Interviewer: The target is an iron chaperone from Staphylococcus, and the binder is a nanobody, numbered sequentially along its chain.

Target sequence: METFEDFLETIEKPEHREKFKNVIEKLLADYPELTLEIKWNQPMLLLKENGTFILGFSKAKPHFAVAPEKYTRDYFDEDIKKAGYQTTKMFMKIKWTEEVNYDLLHRMIDKNIEDKKDTTKFWREK

Starting binder: ELQLVESGGGLVQAGGSLTVSCAASGFDFDDSILHWSRQAPGKERELVATILLDGYTFYADTVKGRFTISRDNAKNTLYLQMNSLKPEDTAMYYCARFDFFEVRFDYWGQGTQVTVSG

Structure prediction before any mutation:
């Protein structure tokens, strides 16, 4: 898999595909300092300045999954629950039928950018 | 404790078939993105196949149409069915969990050797 369009084609339902595309496009518009890359067959938002991981995505039949790294997922755990989303150790899961909470997504991104602006590593070290 | 144990490798003739397995424990297998990779002597590790949470699969161009990744969540086992094997498929095969937390070599098993002759 080489492109974001290749990933979009894996999403069976057109309305889910359009919703996911719109989420990514909005986040890229809100954060010009981020770039979208496919790594390990998954779409990822990276910080342009240093190439570090900021936010990752995957999909399943009932939802898409958002991966902000474990530290940030844990940091926002109560906010994720208050937003009504299911979680795992690594993921916040947003059902295709649920509204996307962009305030929460922005806060996760803001935290990761601030925490990782001076790093030379792709992942958090702690 | 996370453990990944590959098995089922061996010597096979070109054009033959082989299935390798990966027994997994210590993590939520059902909620994991899983991969097969391989490393031939003197080469970098190559991502061979990926299976997503919903069972959707991806393959490297070098194996597309010949290899099939699958998972059995009841047995916590990942599989790679390899058909129409070629000498260039000779490598150590590793399973791995991709979890957006960390990918380290200590999360990879010892690997299983596949050798294709002829």
């Amino acid at each position: 898999m080489e492109t974001f369009e290749d990933f979009l084609e894996t999403i069976e339902k057109p309305e889910h595909r359009e919703k996911f595309k719109n989420v990514i496009e909005k986040l890229l518009a809100d954060y010009p300092e981020l770039t979208l890359e496919i790594k390990w067959n998954q779409p990822m938002l990276l910080l342009k300045e240093n190439g570090t991981f900021i936010l990752g995505f995957s999909k399943a039949k009932p939802h898409f999954a958002v991966a902000p790294e474990k530290y940030t997922r844990d940091y926002f755990d109560e906010d994720i629950k208050k937003a009504g989303y299911q979680t795992t150790k690594m993921f916040m899961k947003i059902k295709w039928t649920e509204e996307v909470n962009y305030d929460l997504l922005h806060r996760m991104i803001d935290k990761n950018i601030e925490d990782k602006k001076d790093t030379t590593k792709f992942w958090r070290e702690k | 404790e996370l453990q990944l144990v590959e098995s089922g490798g061996g010597l096979v003739q070109a054009g033959g078939s082989l299935t390798v397995s990966c027994a997994a424990s210590g993590f939520d297998f059902d909620d994991s993105i899983l991969h097969w990779s391989r490393q031939a002597p003197g080469k970098e590790r190559e991502l061979v196949a990926t299976i997503l949470l919903d069972g959707y699969t991806f393959y490297a161009d070098t194996v597309k149409g010949r290899f099939t990744i699958s998972r059995d969540n009841a047995k916590n086992t990942l599989y790679l069915q390899m058909n129409s094997l070629k000498p260039e498929d000779t490598a150590m095969y590793y399973c791995a969990r991709f979890d957006f937390f960390e990918v380290r070599f200590d999360y990879w098993g010892q690997g299983t050797q596949v050798t294709v002759s002829g």

Where do they meet?

Designer: On target strands carrying Q42, M44 and K59, with loop residues such as W40, M90, F91 and W123. All structures and outcomes here are computed, with no experimental confirmation.

Interviewer: Binder L52, in CDR2, grazes target F7, Q42, S58 and K59. What happens to affinity with L52D?

Designer: Predicted affinity falls, and the binder has no reliable placement. A charge may be costly in that partly sheltered spot. The starting design remains our template, the best so far, on which each mutation is made.

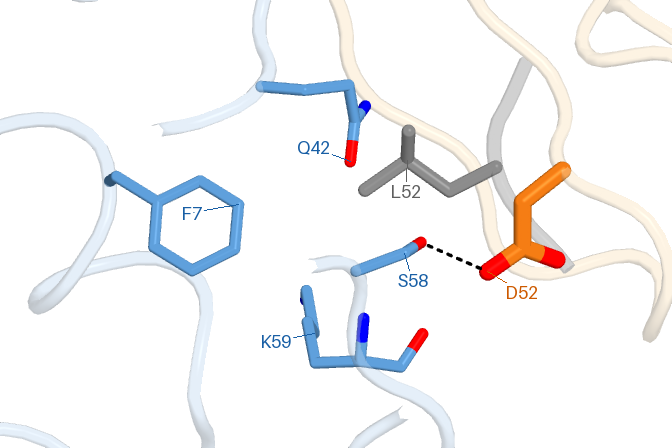
L52D near target F7, Q42, S58 and K59, with the old side chain gray, the new one orange and target residues blue. Throughout, dashed lines are the polar contacts of just the one model drawn; the text counts only contacts that most of the models share.

Interviewer: Binder F105, in CDR3, has no consistent target contact. Would F105L help or hurt?

Designer: It is predicted to help, and becomes the template. Leucine rests against target W123, perhaps fitting where the ring cannot. Elsewhere, binder D31 gains a hydrogen bond to the target's M90 backbone, and binder L53 and Y56 meet target F91 and K59, respectively. Binder D31 and D54 lose their salt bridges to target K93 and K59.

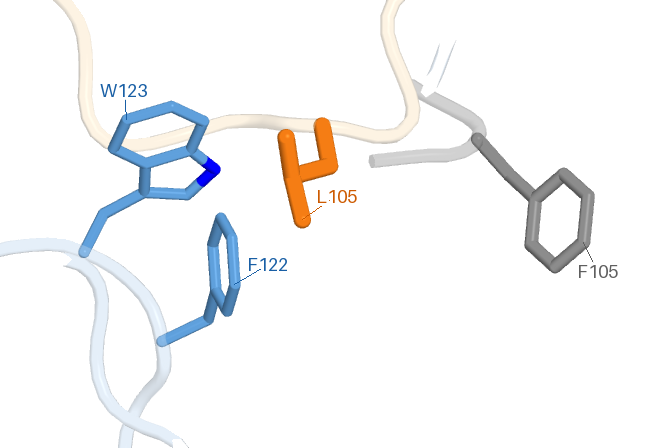
F105L beside target F122 and W123, with the old binder laid onto the new pose.

Interviewer: Binder V103, also in CDR3, leans on target W123. Would V103R be worth keeping?

Designer: No, modelled binding declines. Arginine hydrogen-bonds to the backbone of target E125, while binder D31 trades its bond to target M90 for the earlier salt bridge. The new bond may not repay the cost of confining a long, charged side chain.

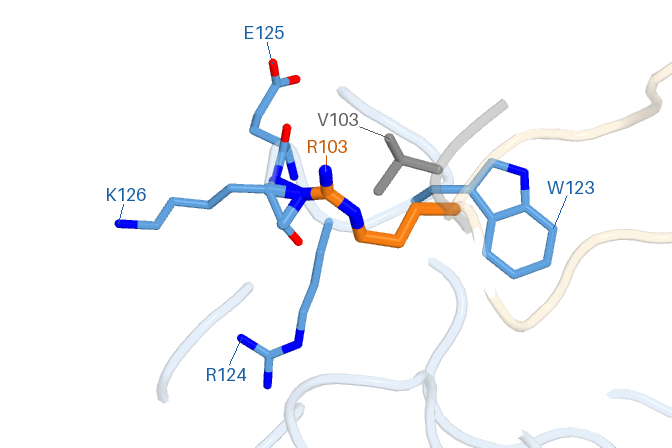
V103R with target W123, R124, E125 and K126.

Interviewer: CDR3 residue F98 sits against target W40, M44 and W123. Is F98Y a gain or a loss?

Designer: A loss, by the prediction. Tyrosine keeps the same partners, so contacts alone don't explain it. Its hydroxyl may be poorly accommodated among these largely nonpolar side chains.

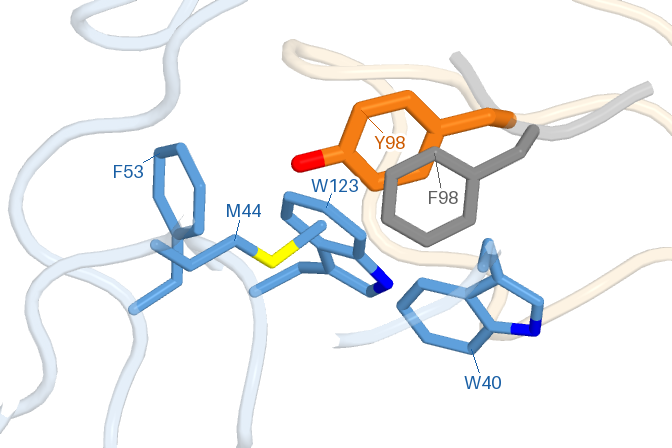
F98Y among target W40, M44, F53 and W123.

Interviewer: Binder S32, in CDR1, just brushes target M90. Does the S32K design bind better or worse than the template?

Designer: It is expected to bind far worse, and no dependable pose emerges. Possibly there is too little room for a long, charged residue.

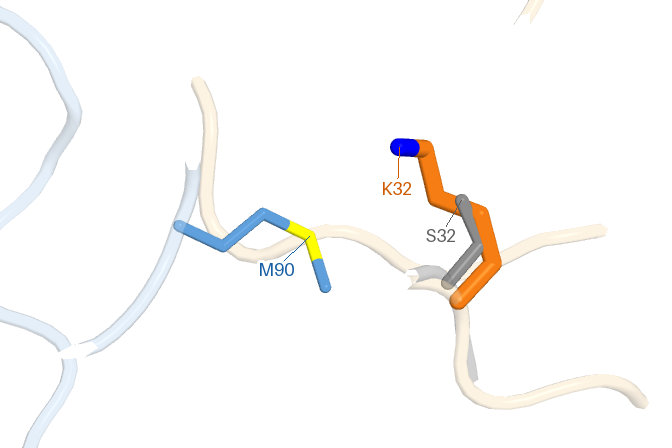
S32K beside target M90.

Interviewer: Binder F58, in CDR2, lies against target M1, T10 and N41. How does affinity respond to F58H?

Designer: Computed affinity falls. Histidine retains only target M1. Binder D54 regains its salt bridge to target K59, while binder D31 loses its bond to target M90. The more polar ring probably suits this patch less well.

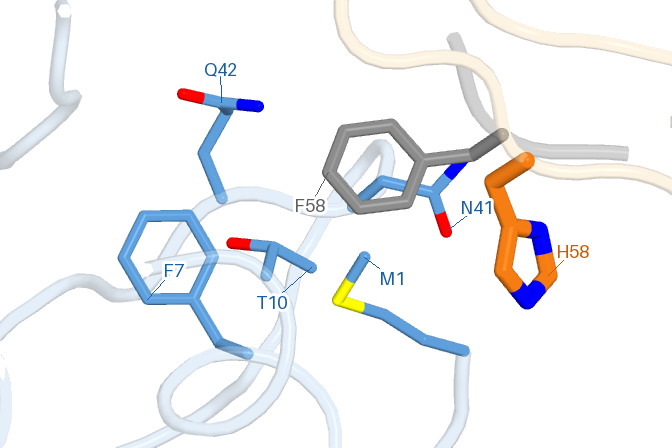
F58H with target M1, F7, T10, N41 and Q42.

Interviewer: Nearby in CDR2, Y56 contacts target T10 and K59. Would Y56N help or hurt?

Designer: Hurt, according to the prediction. Asparagine only skims both residues, suggesting that it cannot replace the ring's broad surface.

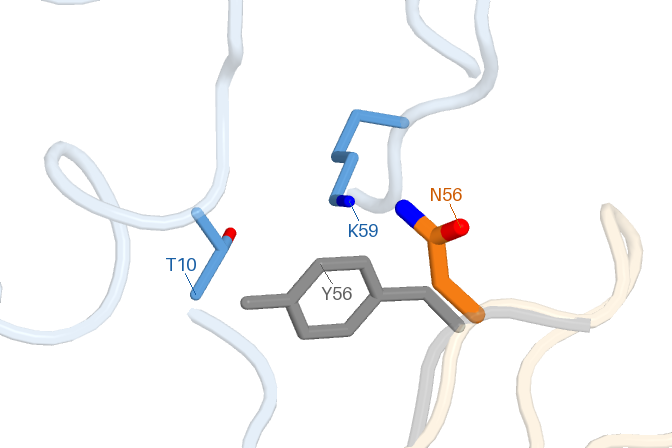
Y56N beside target T10 and K59.

Interviewer: Would Y56I be worth adopting, putting a branched hydrocarbon where the ring meets those same residues?

Designer: No, predicted binding declines. Isoleucine keeps target K59 but loses T10, so hydrophobicity apparently cannot substitute for tyrosine's shape and reach.

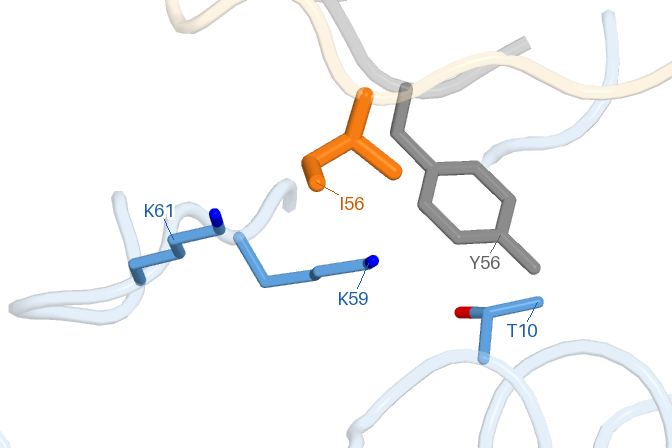
Y56I with target T10, K59 and K61.

Interviewer: Binder D31, in CDR1, touches target T88, M90 and F91, hydrogen-bonding to T88 and the M90 backbone. Is D31Y a gain or a loss?

Designer: A predicted gain, and it joins F105L in the template. Tyrosine hydrogen-bonds to target H63 and nestles against H63, T88, F91 and K93. A broad ring with a polar tip seems to suit this mixed surface. Target K59 also exchanges its contact with binder Y56 for packing and a salt bridge with binder D54.

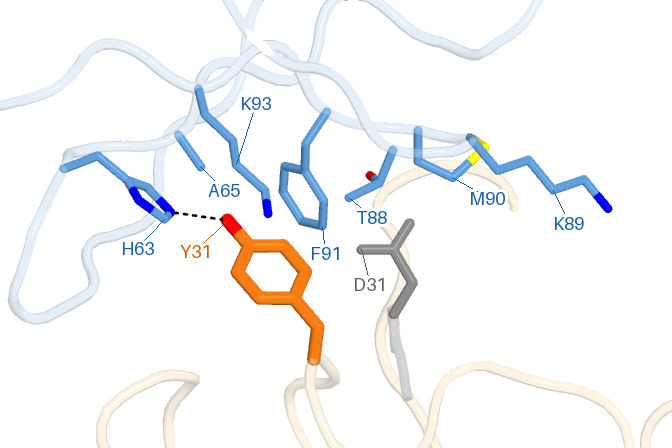
D31Y among target H63, T88, M90, F91 and K93.

Interviewer: Binder Y56 now rests only on target T10. Does Y56Q bind better or worse?

Designer: Worse, as modelled. Glutamine keeps that contact and adds a hydrogen bond to the backbone of target T10, which apparently does not compensate for losing the ring.

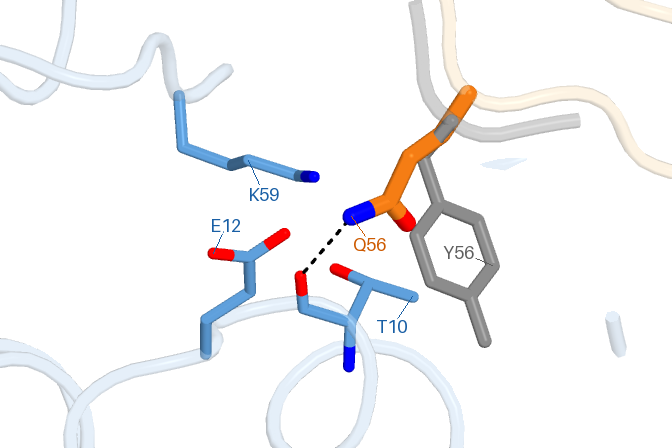
Y56Q with target T10, E12 and K59.

Interviewer: In this template, binder V103 has no persistent target contact. What does V103I do to affinity?

Designer: Predicted affinity holds about steady, so valine stays. Isoleucine finds no lasting partner either, which may explain the indifference, although binder H35 and T50 lose their packing against target W40 and N41.

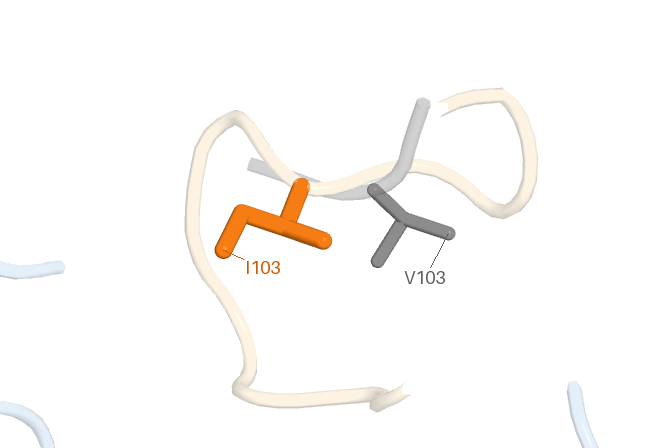
V103I, with the old binder laid onto the new pose and no target residue close enough to draw.

Interviewer: Binder I33, in CDR1, presses against target Q42. Would I33H help or hurt?

Designer: It is predicted to hurt badly. Yet histidine keeps that contact and hydrogen-bonds to target Q42 and S58, while binder F100 and V103 pick up target F57 and W123. The contacts don't explain the drop; burying a polar ring may cost more than its bonds return.

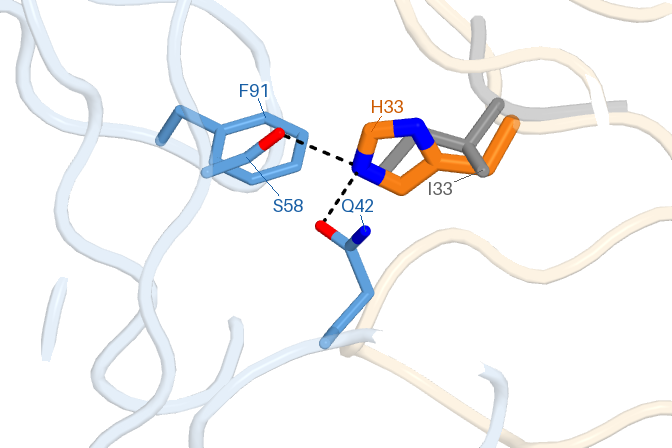
I33H beside target Q42, S58 and F91.

Interviewer: Back at binder Y56, which lies on target T10, would Y56R be worth keeping?

Designer: No, computed binding declines sharply, leaving no trustworthy pose. The aromatic ring is lost again, and a positive charge near target K59 may add repulsion.

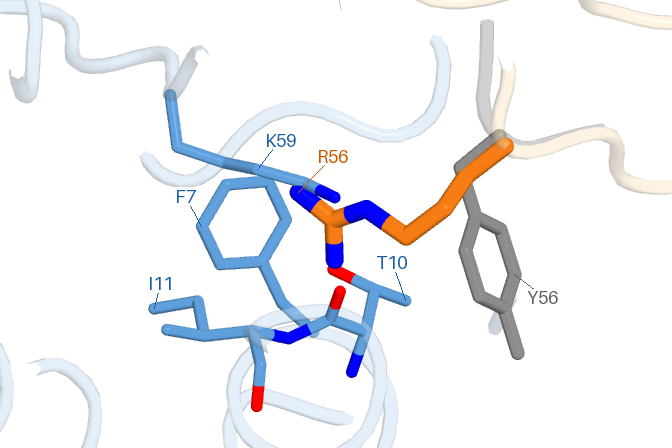
Y56R laid onto the earlier design's pose, with target F7, T10, I11 and K59.

Interviewer: Binder F58 currently touches target M1 and T10. Is F58W a gain or a loss?

Designer: A gain in predicted binding, making this the new template. Tryptophan lies against target M1 and N41, and binder Y56 now reaches M1 too. Its largely nonpolar surface may fit this patch better.

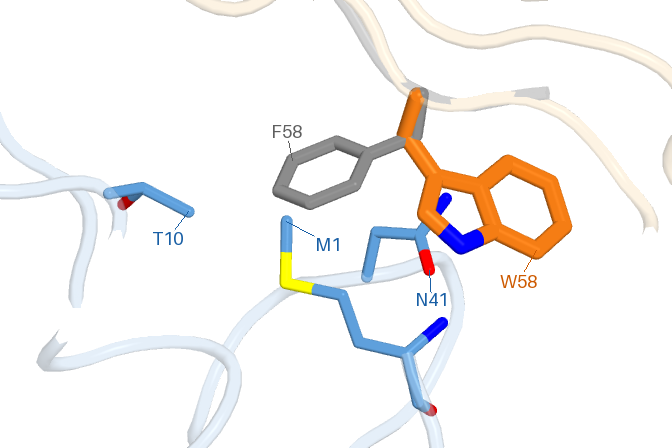
F58W with target M1, T10 and N41.

Interviewer: Binder D54, in CDR2, contacts target K59 and A60 and forms a salt bridge with that lysine. Does D54N bind better or worse?

Designer: Far worse, the prediction says, with no convincing placement. Asparagine is nearly the same size but neutral, which points to the negative charge as the important feature.

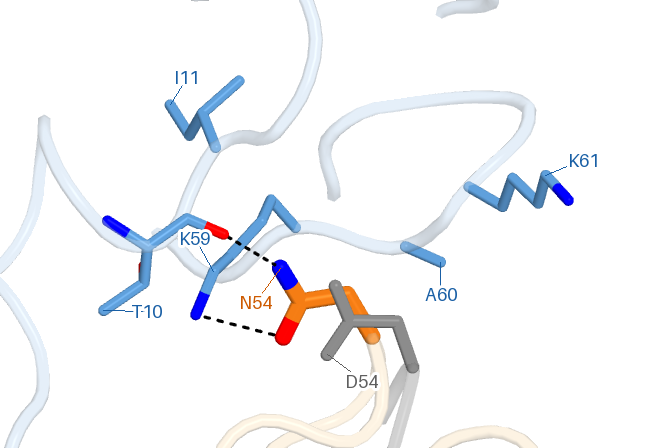
D54N near target K59, A60 and K61.

Interviewer: Binder W58 covers target M1 and N41. What happens to affinity with W58V?

Designer: Expected affinity barely moves, and the template keeps tryptophan. Valine touches both residues, though binder Y56 loses target M1. Taken with histidine's result, this suggests that nonpolar fit matters more here than size.

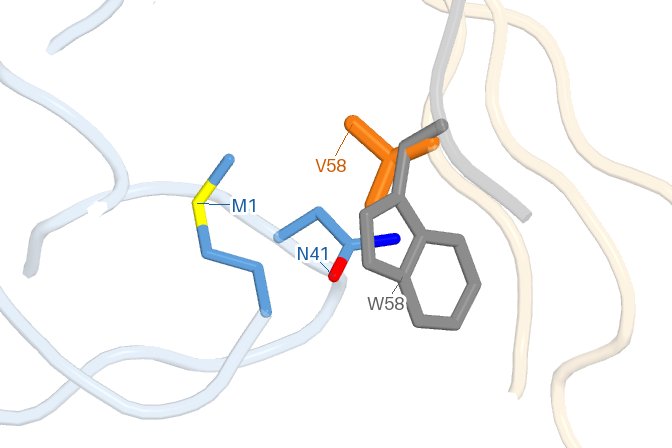
W58V beside target M1 and N41.

Interviewer: Which design is best overall?

Designer: The one carrying D31Y, F58W and F105L. It is predicted to bind far better than the start, with a confidently modelled interface.

Final binder: ELQLVESGGGLVQAGGSLTVSCAASGFDFDYSILHWSRQAPGKERELVATILLDGYTWYADTVKGRFTISRDNAKNTLYLQMNSLKPEDTAMYYCARFDFFEVRLDYWGQGTQVTVSG

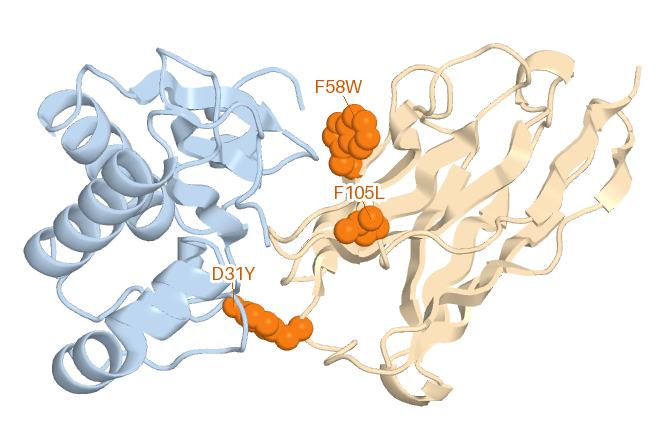
The final complex, with the target pale blue, the binder pale orange and side chains that differ from the start as orange spheres.

Interviewer: What does this target want from a binder?

Designer: The predictions favor a nonpolar, aromatic center in CDR3: binder F98 against target W40, M44 and W123, and binder F100, never varied here, against a patch including target M44, F53 and F91. They prefer leucine to phenylalanine at binder position 105, although its direct contact does not persist in the final design.

Around that center, they favor tyrosine at binder position 31 to reach target H63, isoleucine at 33 against target Q42, and aspartate at 54 to pair with target K59. Binder position 56 does best with tyrosine beside target T10, while 58 accepts tryptophan or valine against target M1 and N41.

In the binder, they disfavor aspartate at 52, positive charges at 32, 56 and 103, neutralizing 54, and more polar rings at 33, 58 and 98. An added hydrogen bond is no guarantee of better predicted binding, so choose each side chain to suit the whole surface it meets.